A phenylalanine near the start of TsaE's chain sits where a β-strand runs beside a helix, offering a binder a hydrophobic patch next to a stretch of accessible backbone. This TsaE, a tRNA threonylcarbamoyladenosine biosynthesis protein from Zetaproteobacteria, is the target for a 116-residue nanobody.

Target sequence: MQFLAVNEAATVEVACGLAARLKAGDVVALHGDLGAGKSFFSRAVMRALGVRDQALPSPTFAIIQEYDADGCRVAHMDWYRLDDAEEIEMLGVRDYFQPPWICLIEWPGRAPALLPGSVISVHLQCCDDHADARRIDIDG

Starting nanobody: EVKLVESGGGLVQPGGSLRLSCAASGSISSFRAIGWYRQTPGKQRDLVADIRRADLLAYGDSVKGRFTISRDNTKNTVYLQMNSLKPEDTAVYYCYGELSPTLQYWGQGTQVTVSS

Structure prediction before any mutation:
Amino acid sequence: MQFLAVNEAATVEVACGLAARLKAGDVVALHGDLGAGKSFFSRAVMRALGVRDQALPSPTFAIIQEYDADGCRVAHMDWYRLDDAEEIEMLGVRDYFQPPWICLIEWPGRAPALLPGSVISVHLQCCDDHADARRIDIDG
Amino acid sequence: EVKLVESGGGLVQPGGSLRLSCAASGSISSFRAIGWYRQTPGKQRDLVADIRRADLLAYGDSVKGRFTISRDNTKNTVYLQMNSLKPEDTAVYYCYGELSPTLQYWGQGTQVTVSS
């Protein structure tokens, strides 16, 4: 499914549509360059899943942030600062690839071999003609 | 009751273009989704493209970069510009509108045939 979101409200609609399809055990891999809106999209998905936490800080330094949600739990991960798959595996990230967890992983390219075969891939791209516009491609 | 009427279908050669129109008998601005599905014999209807809330545009994978959906709310009309048509685009194209999760409207369909 491919989306053209002309503003942030439209990007939130994509995130809400994805969240409605997610089930415990699902893994979402978020691809895009710096500034493409991965964290904005992740926060919109988490809100739609029922995460009530007031602040949703970037997991860049913590690597993994855990949240309670409606009928599941959310693990929000950022692999940007990790050097290789061995370092990522030592954090026990595979333990989250099962119920009750829904995983949102930013910078999955650091360790693509760790991702399950059923991963849902989201690709975010900026549009040249509008600062808030995004092309969003969802596979899986 | 809202009625949806498609027009613009026909026979076209591969690589050609067509523009489909869907005229609605009522306002389309309140629809949660309005757009196009297509069906080949013996298969389910597949999403081609629709316009959702917040003017979000959605496209099926098989039409990426070739088709463009648009609307004119003052005319209550939705358009599908189909470029670079392929034989696999041959189908009946249905206009579709969803006012709510339980209230959906379908047009009668228009045939598009892409053949050399």

Numbering is sequential along each chain and follows no antibody scheme. All structures and binding effects here are computed, with none measured in a lab.

The phenylalanine is the target's F3. The nanobody's CDR2 lies along that strand and reaches across to the helix bearing A9, A10, E13 and V14. Every edit is made to the nanobody, starting from the best design so far, called the baseline.

## Design 1: R53I

In CDR2, R53 rests against the target's E13 and forms a salt bridge with it. With isoleucine there, the design is predicted to bind much better, and R53I joins the baseline.

I53 keeps the contact with E13 without the charge pair. Exposed salt bridges often gain little over hydration, so a compact side chain against the glutamate's carbon stem may be the better bargain.

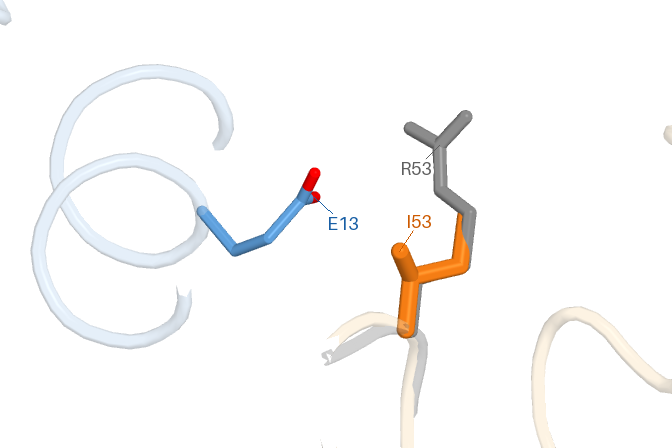
R53I beside E13, with the old side chain in gray, the new one in orange and the target in blue. The close-ups each come from a single predicted structure, whose polar contacts are dashed; only those that persist from model to model count as bonds in the text.

## Design 2: A54G/L99Y

A54 sits against the target's A9 and A10, while L99 in CDR3 makes no lasting contact. The modelled interaction gets much weaker.

G54 only grazes V6 and A10, Y99 engages nothing, and the nanobody's D61 loses its hydrogen bond to Q2. Removing the methyl group plausibly uncovers the helix, though either edit could be responsible.

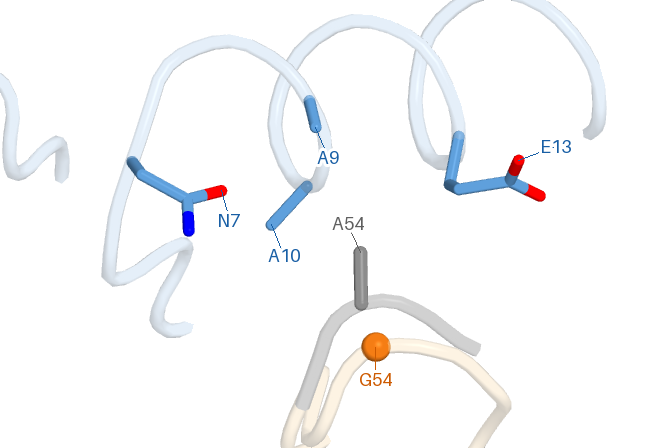
A54G near the target's A9, A10 and E13.

## Design 3: L56V/L57E

L56 nestles among the target's F3, A5, A10, E13 and V14. L57 leans on L4 and forms a backbone hydrogen bond with it. Replacing both gives a design predicted to bind far worse.

No reliable binding pose emerges. Valine has less reach and glutamate puts charge beside a greasy side chain, so both are plausible culprits.

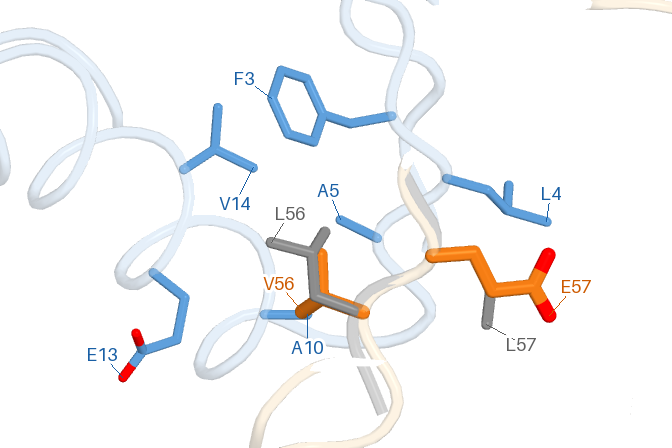
L56V/L57E laid onto the baseline pose, near F3, L4, A10 and V14.

## Design 4: L56I/L57Q

The same leucines, one between strand and helix and the other on L4, become isoleucine and glutamine. Again the modelled interaction is much weaker.

The pose is uncertain here too. Keeping the size at 56 and avoiding charge at 57 is evidently not enough.

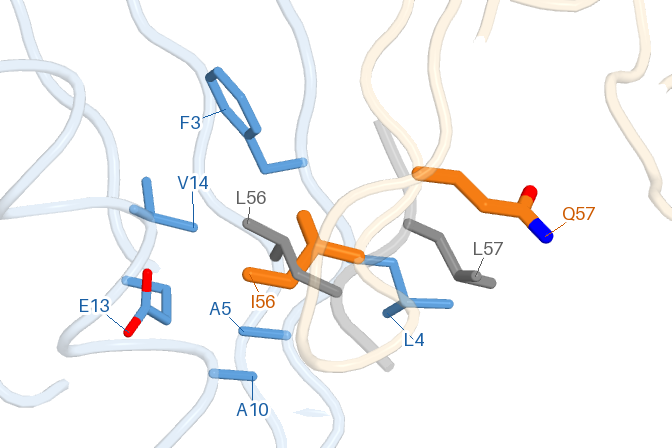
L56I/L57Q with the target's F3, L4, A10 and V14.

## Design 5: A54Y/Q104V

A54 covers A9 and A10 on the target's helix, and Q104 in CDR3 has no consistent partner. This design is predicted to bind better, so both edits carry forward alongside R53I.

Y54 lies on the same alanines, whose small side chains probably leave room for a broad ring. V104 makes no steady contact, and the D61 hydrogen bond to Q2 disappears. Tyrosine is the likelier contributor, but the pair cannot be separated.

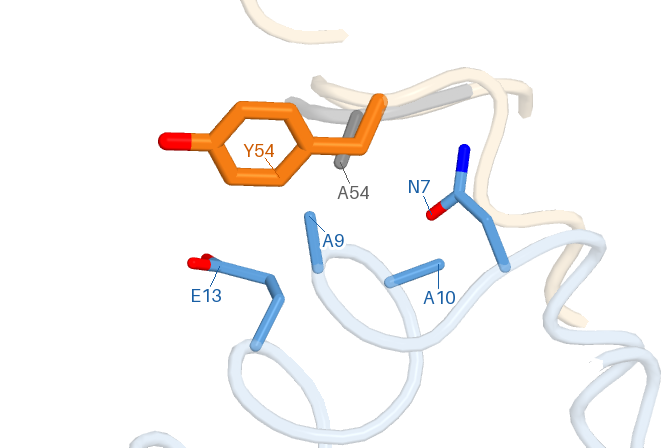
A54Y next to the target's A9, A10 and E13.

## Design 6: I53R/Y54G

I53 touches the target's E13, and Y54 covers A9 and A10. With arginine restored and the ring removed, the modelled interaction weakens sharply.

The nanobody has no dependable pose, perhaps because two of its holds on the helix change at once.

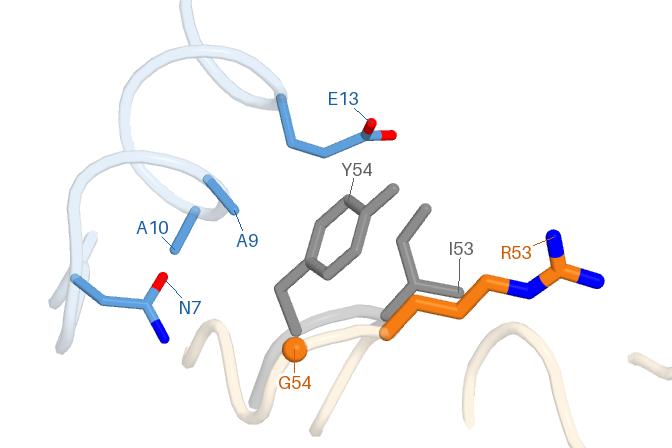
I53R/Y54G overlaid on the baseline pose, by A9, A10 and E13.

## Design 7: A58R

A58 is a small CDR2 residue lying against the target's F3. Arginine in its place is predicted to bind worse.

R58 keeps F3 and also reaches M1. Neither hydrophobic neighbor can balance its charge, which may outweigh the added contact.

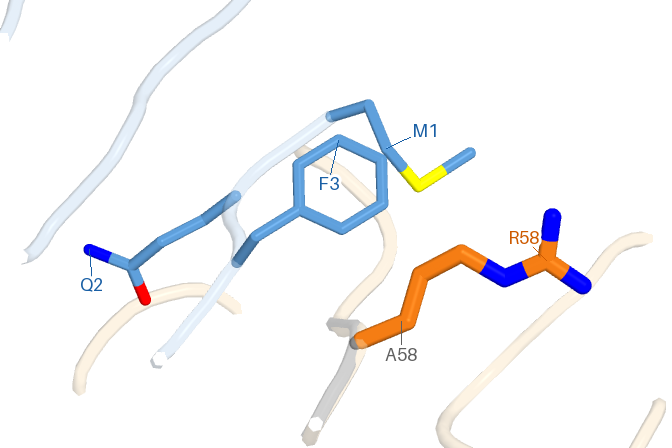
A58R beside the target's M1, Q2 and F3.

## Design 8: Y54F/L57I

Y54, over the target's A9 and A10, loses its hydroxyl, while L57, on L4, becomes its isomer. The result is a much weaker modelled interaction.

Both new residues keep the old partners, including the backbone hydrogen bond to L4. The contacts do not explain the drop.

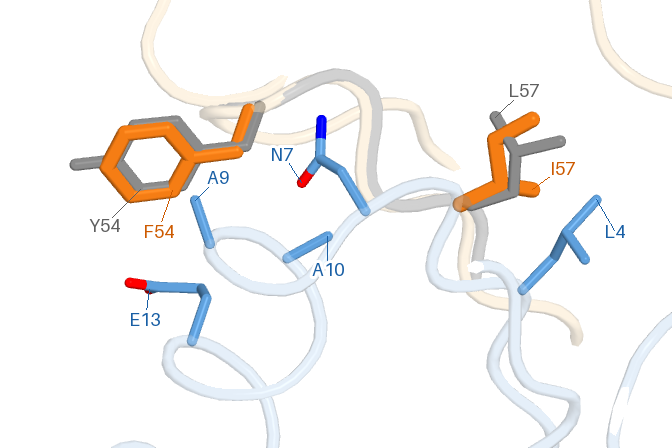
Y54F/L57I with the target's L4, A9 and A10.

## Design 9: D55E/L57K

D55 just brushes the target's L4 and V6, whereas L57 holds L4 through both backbone and side chain. The design is predicted to bind worse.

E55 stays marginal. K57 keeps the backbone hydrogen bond but no longer packs against L4, and that lost hydrophobic contact may be the cost, though D55E could contribute.

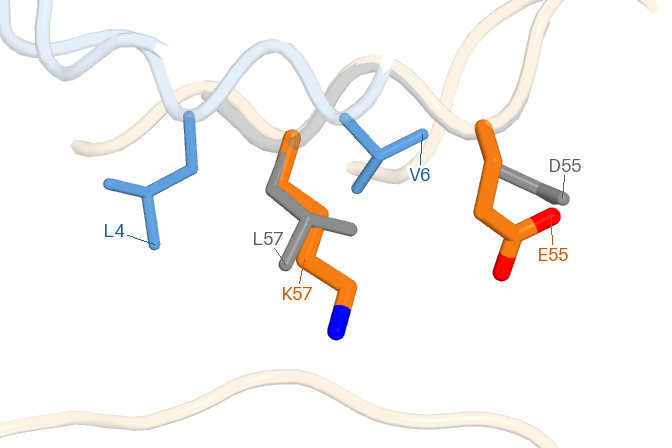
D55E/L57K near the target's L4 and V6.

## Design 10: R32E

R32, in CDR1, has no stable contact with the target. Reversing its charge makes the modelled interaction weaker.

E32 finds no partner either, so any cause is probably indirect, such as altered loop shape or longer-range electrostatics.

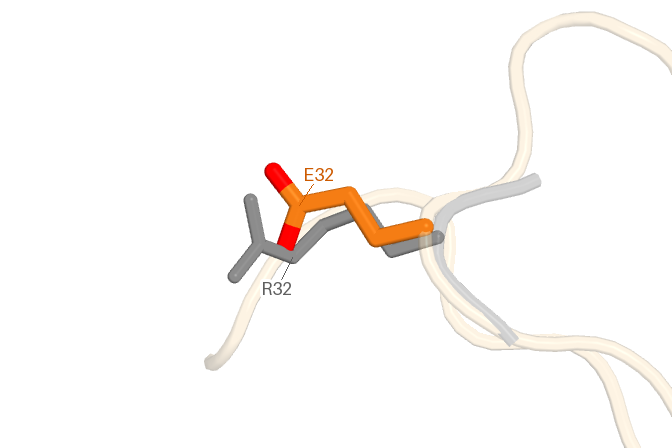
R32E, with no target residue close enough to draw.

## Design 11: Y54F

Here the only change is to remove the hydroxyl from Y54, the ring over the target's A9 and A10. The design is predicted to bind worse.

F54 touches the same alanines. The hydroxyl seems to matter, although no hydrogen bond shows why. The larger drop with Y54F/L57I suggests that isoleucine at 57 carries its own penalty.

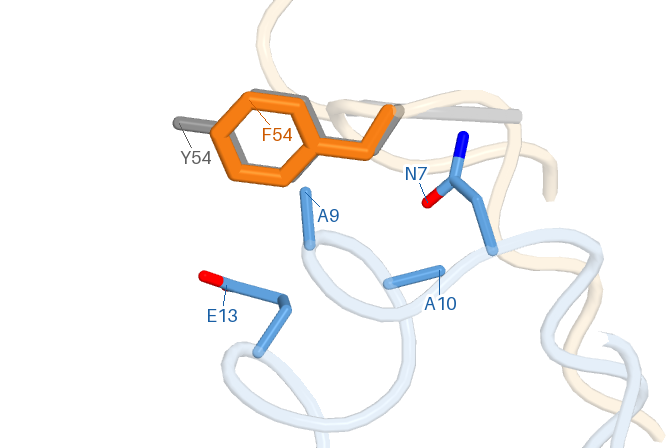
Y54F over the target's A9 and A10.

## Design 12: Y54N

Asparagine puts a small polar amide where Y54 covers the target's A9 and A10. The modelled interaction becomes far weaker.

N54 retains both alanines and adds contact and a hydrogen bond with E13, while the nanobody's K64 comes away from Q2. An exposed hydrogen bond apparently cannot replace the ring's broad surface.

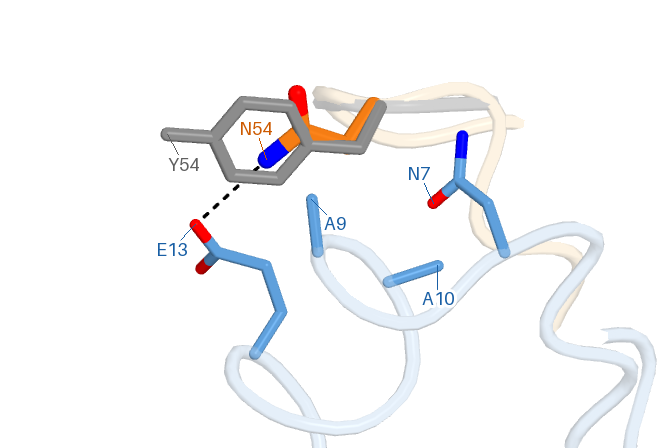
Y54N beside the target's A9, A10 and E13.

## Design 13: L56I

L56, lodged among the target's F3, A5, A10, E13 and V14, now changes alone. With isoleucine, the nanobody is predicted to bind worse.

I56 loses A5 and keeps the rest, while Y54 picks up E13. Branching closer to the backbone probably fills this hollow less well.

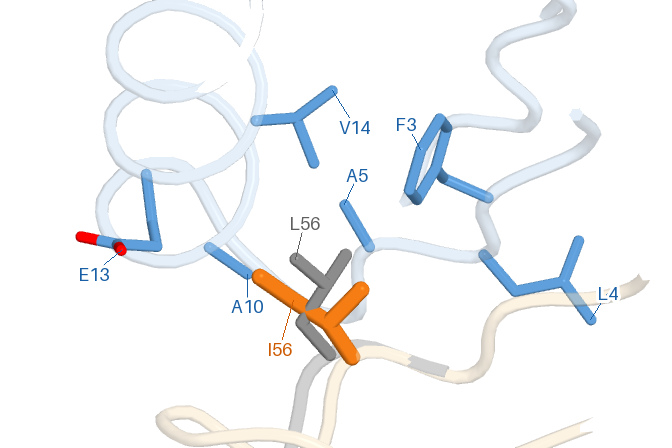
L56I among the target's F3, A5, A10, E13 and V14.

## Design 14: Y54G/E98K

Y54 gives up its side chain over the target's A9 and A10, and E98, a CDR3 residue without steady target contact, reverses charge. This combination is predicted to bind much worse.

No convincing pose is found. Every design with G54 has fared badly, which points to glycine, but each also carried a second edit.

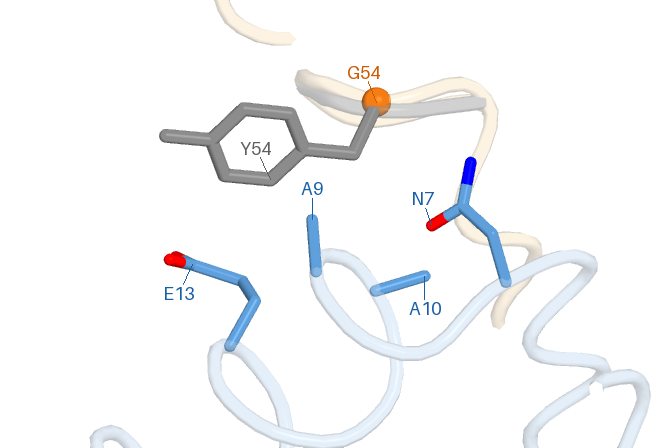
Y54G placed on the baseline pose, near A9, A10 and E13.

## Design 15: D55Y/A58I

D55 skims the target's L4 and V6, and A58 meets F3. Enlarging both leaves the modelled interaction much weaker.

Y55 remains peripheral, I58 touches M1 as well as F3, and the nanobody's Y59 gains contact with L4. As with A58R, extra reach brings no reward. Position 58 may have little spare room, though Y55 could share the blame.

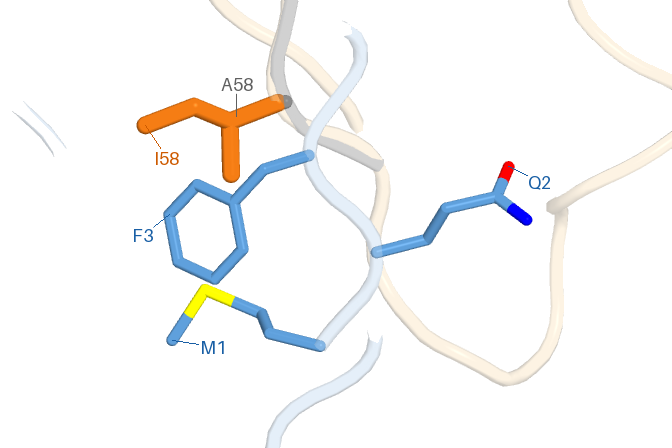
A58I against the target's M1, Q2 and F3.

## Design 16: R52E/Y59N

R52 lightly touches the target's M1 and F3, and Y59 makes a backbone hydrogen bond with Q2. The edited nanobody is predicted to bind far worse.

Its placement becomes unreliable. Asparagine could make the same backbone bond, but it favors strands less than tyrosine does. That, the charge reversal or both might unsettle CDR2.

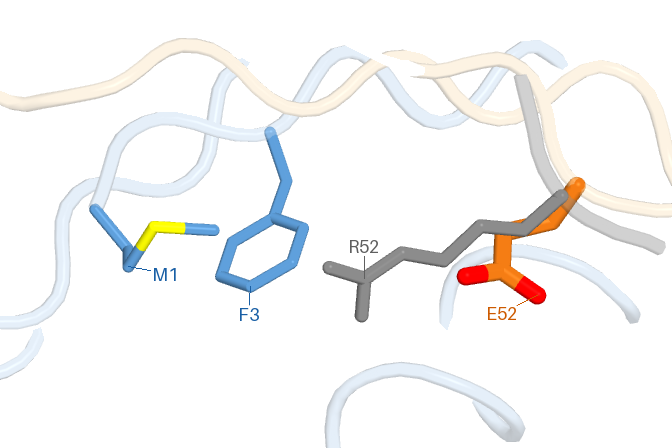
R52E superimposed on the baseline pose, near M1 and F3.

## Design 17: L57W

Tryptophan replaces L57, which pairs with the backbone of the target's L4 and rests on its side chain. A much weaker modelled interaction follows.

W57 preserves both contacts, and Y54 gains E13, so no missing contact accounts for the result. Together with the isoleucine result, this suggests that shape matters here as well as hydrophobicity.

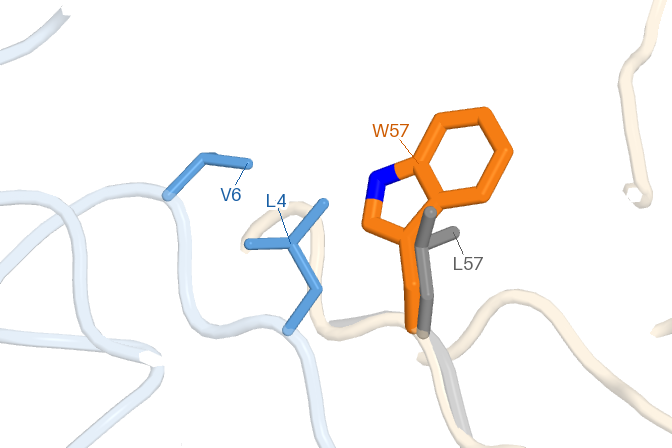
L57W beside the target's L4 and V6.

## Design 18: Y54M

Methionine swaps the ring of Y54, on the target's A9 and A10, for a flexible hydrophobic chain. It is predicted to bind much worse.

There is no trustworthy pose to inspect. A flexible chain may be a poor substitute for a flat ring on this surface.

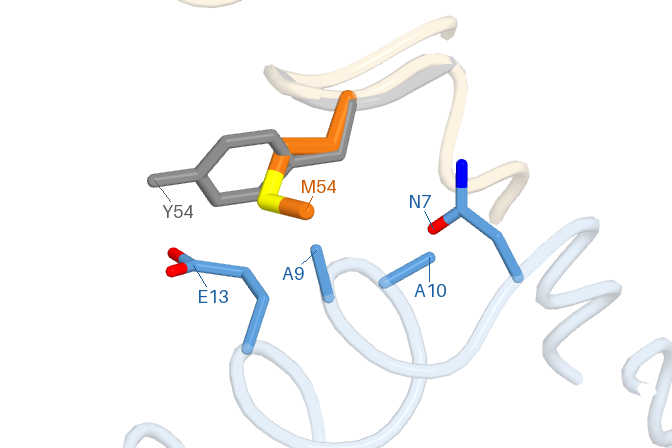
Y54M set onto the baseline pose, by A9, A10 and E13.

## What this target wants

The best design overall is design 5, carrying R53I/A54Y/Q104V. It is predicted to bind far better than the starting nanobody, and its interface is modelled with confidence.

Final nanobody: EVKLVESGGGLVQPGGSLRLSCAASGSISSFRAIGWYRQTPGKQRDLVADIRIYDLLAYGDSVKGRFTISRDNTKNTVYLQMNSLKPEDTAVYYCYGELSPTLVYWGQGTQVTVSS

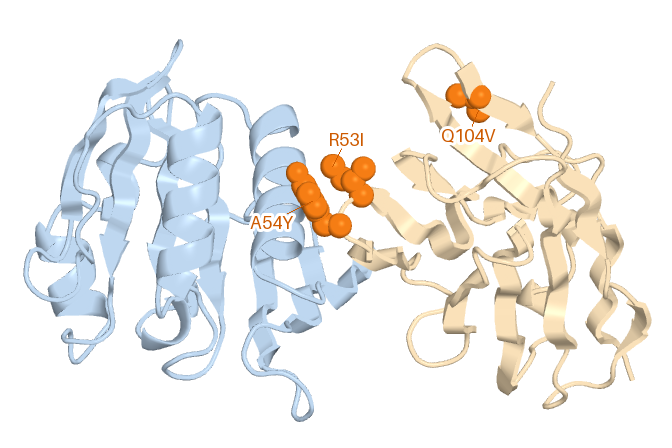
The final complex, with the target in pale blue, the nanobody in pale orange and the changed side chains as orange spheres.

The predictions favor a CDR2 that pairs with the target's first strand while covering the adjacent helix. The nanobody's L57 and Y59 make backbone hydrogen bonds to L4 and Q2. Framework residues support the edge, with L47 and D61 at the target's M1 and K64 at Q2.

On the helix, the preference is for isoleucine over arginine at 53, against E13, and for tyrosine at 54, over A9 and A10. Phenylalanine falls short at 54, and asparagine and methionine fall much further. Leucine suits both the hollow at 56 and the contact with L4 at 57, while small alanine fares best at 58, against F3.

The predictions argue against glycine at 54, reshaping either leucine, adding bulk at 58 and reversing the charge at 32, though some of that evidence comes from paired edits. They also caution against chasing an extra polar bond, since close-fitting, largely hydrophobic side chains appear to serve this site better.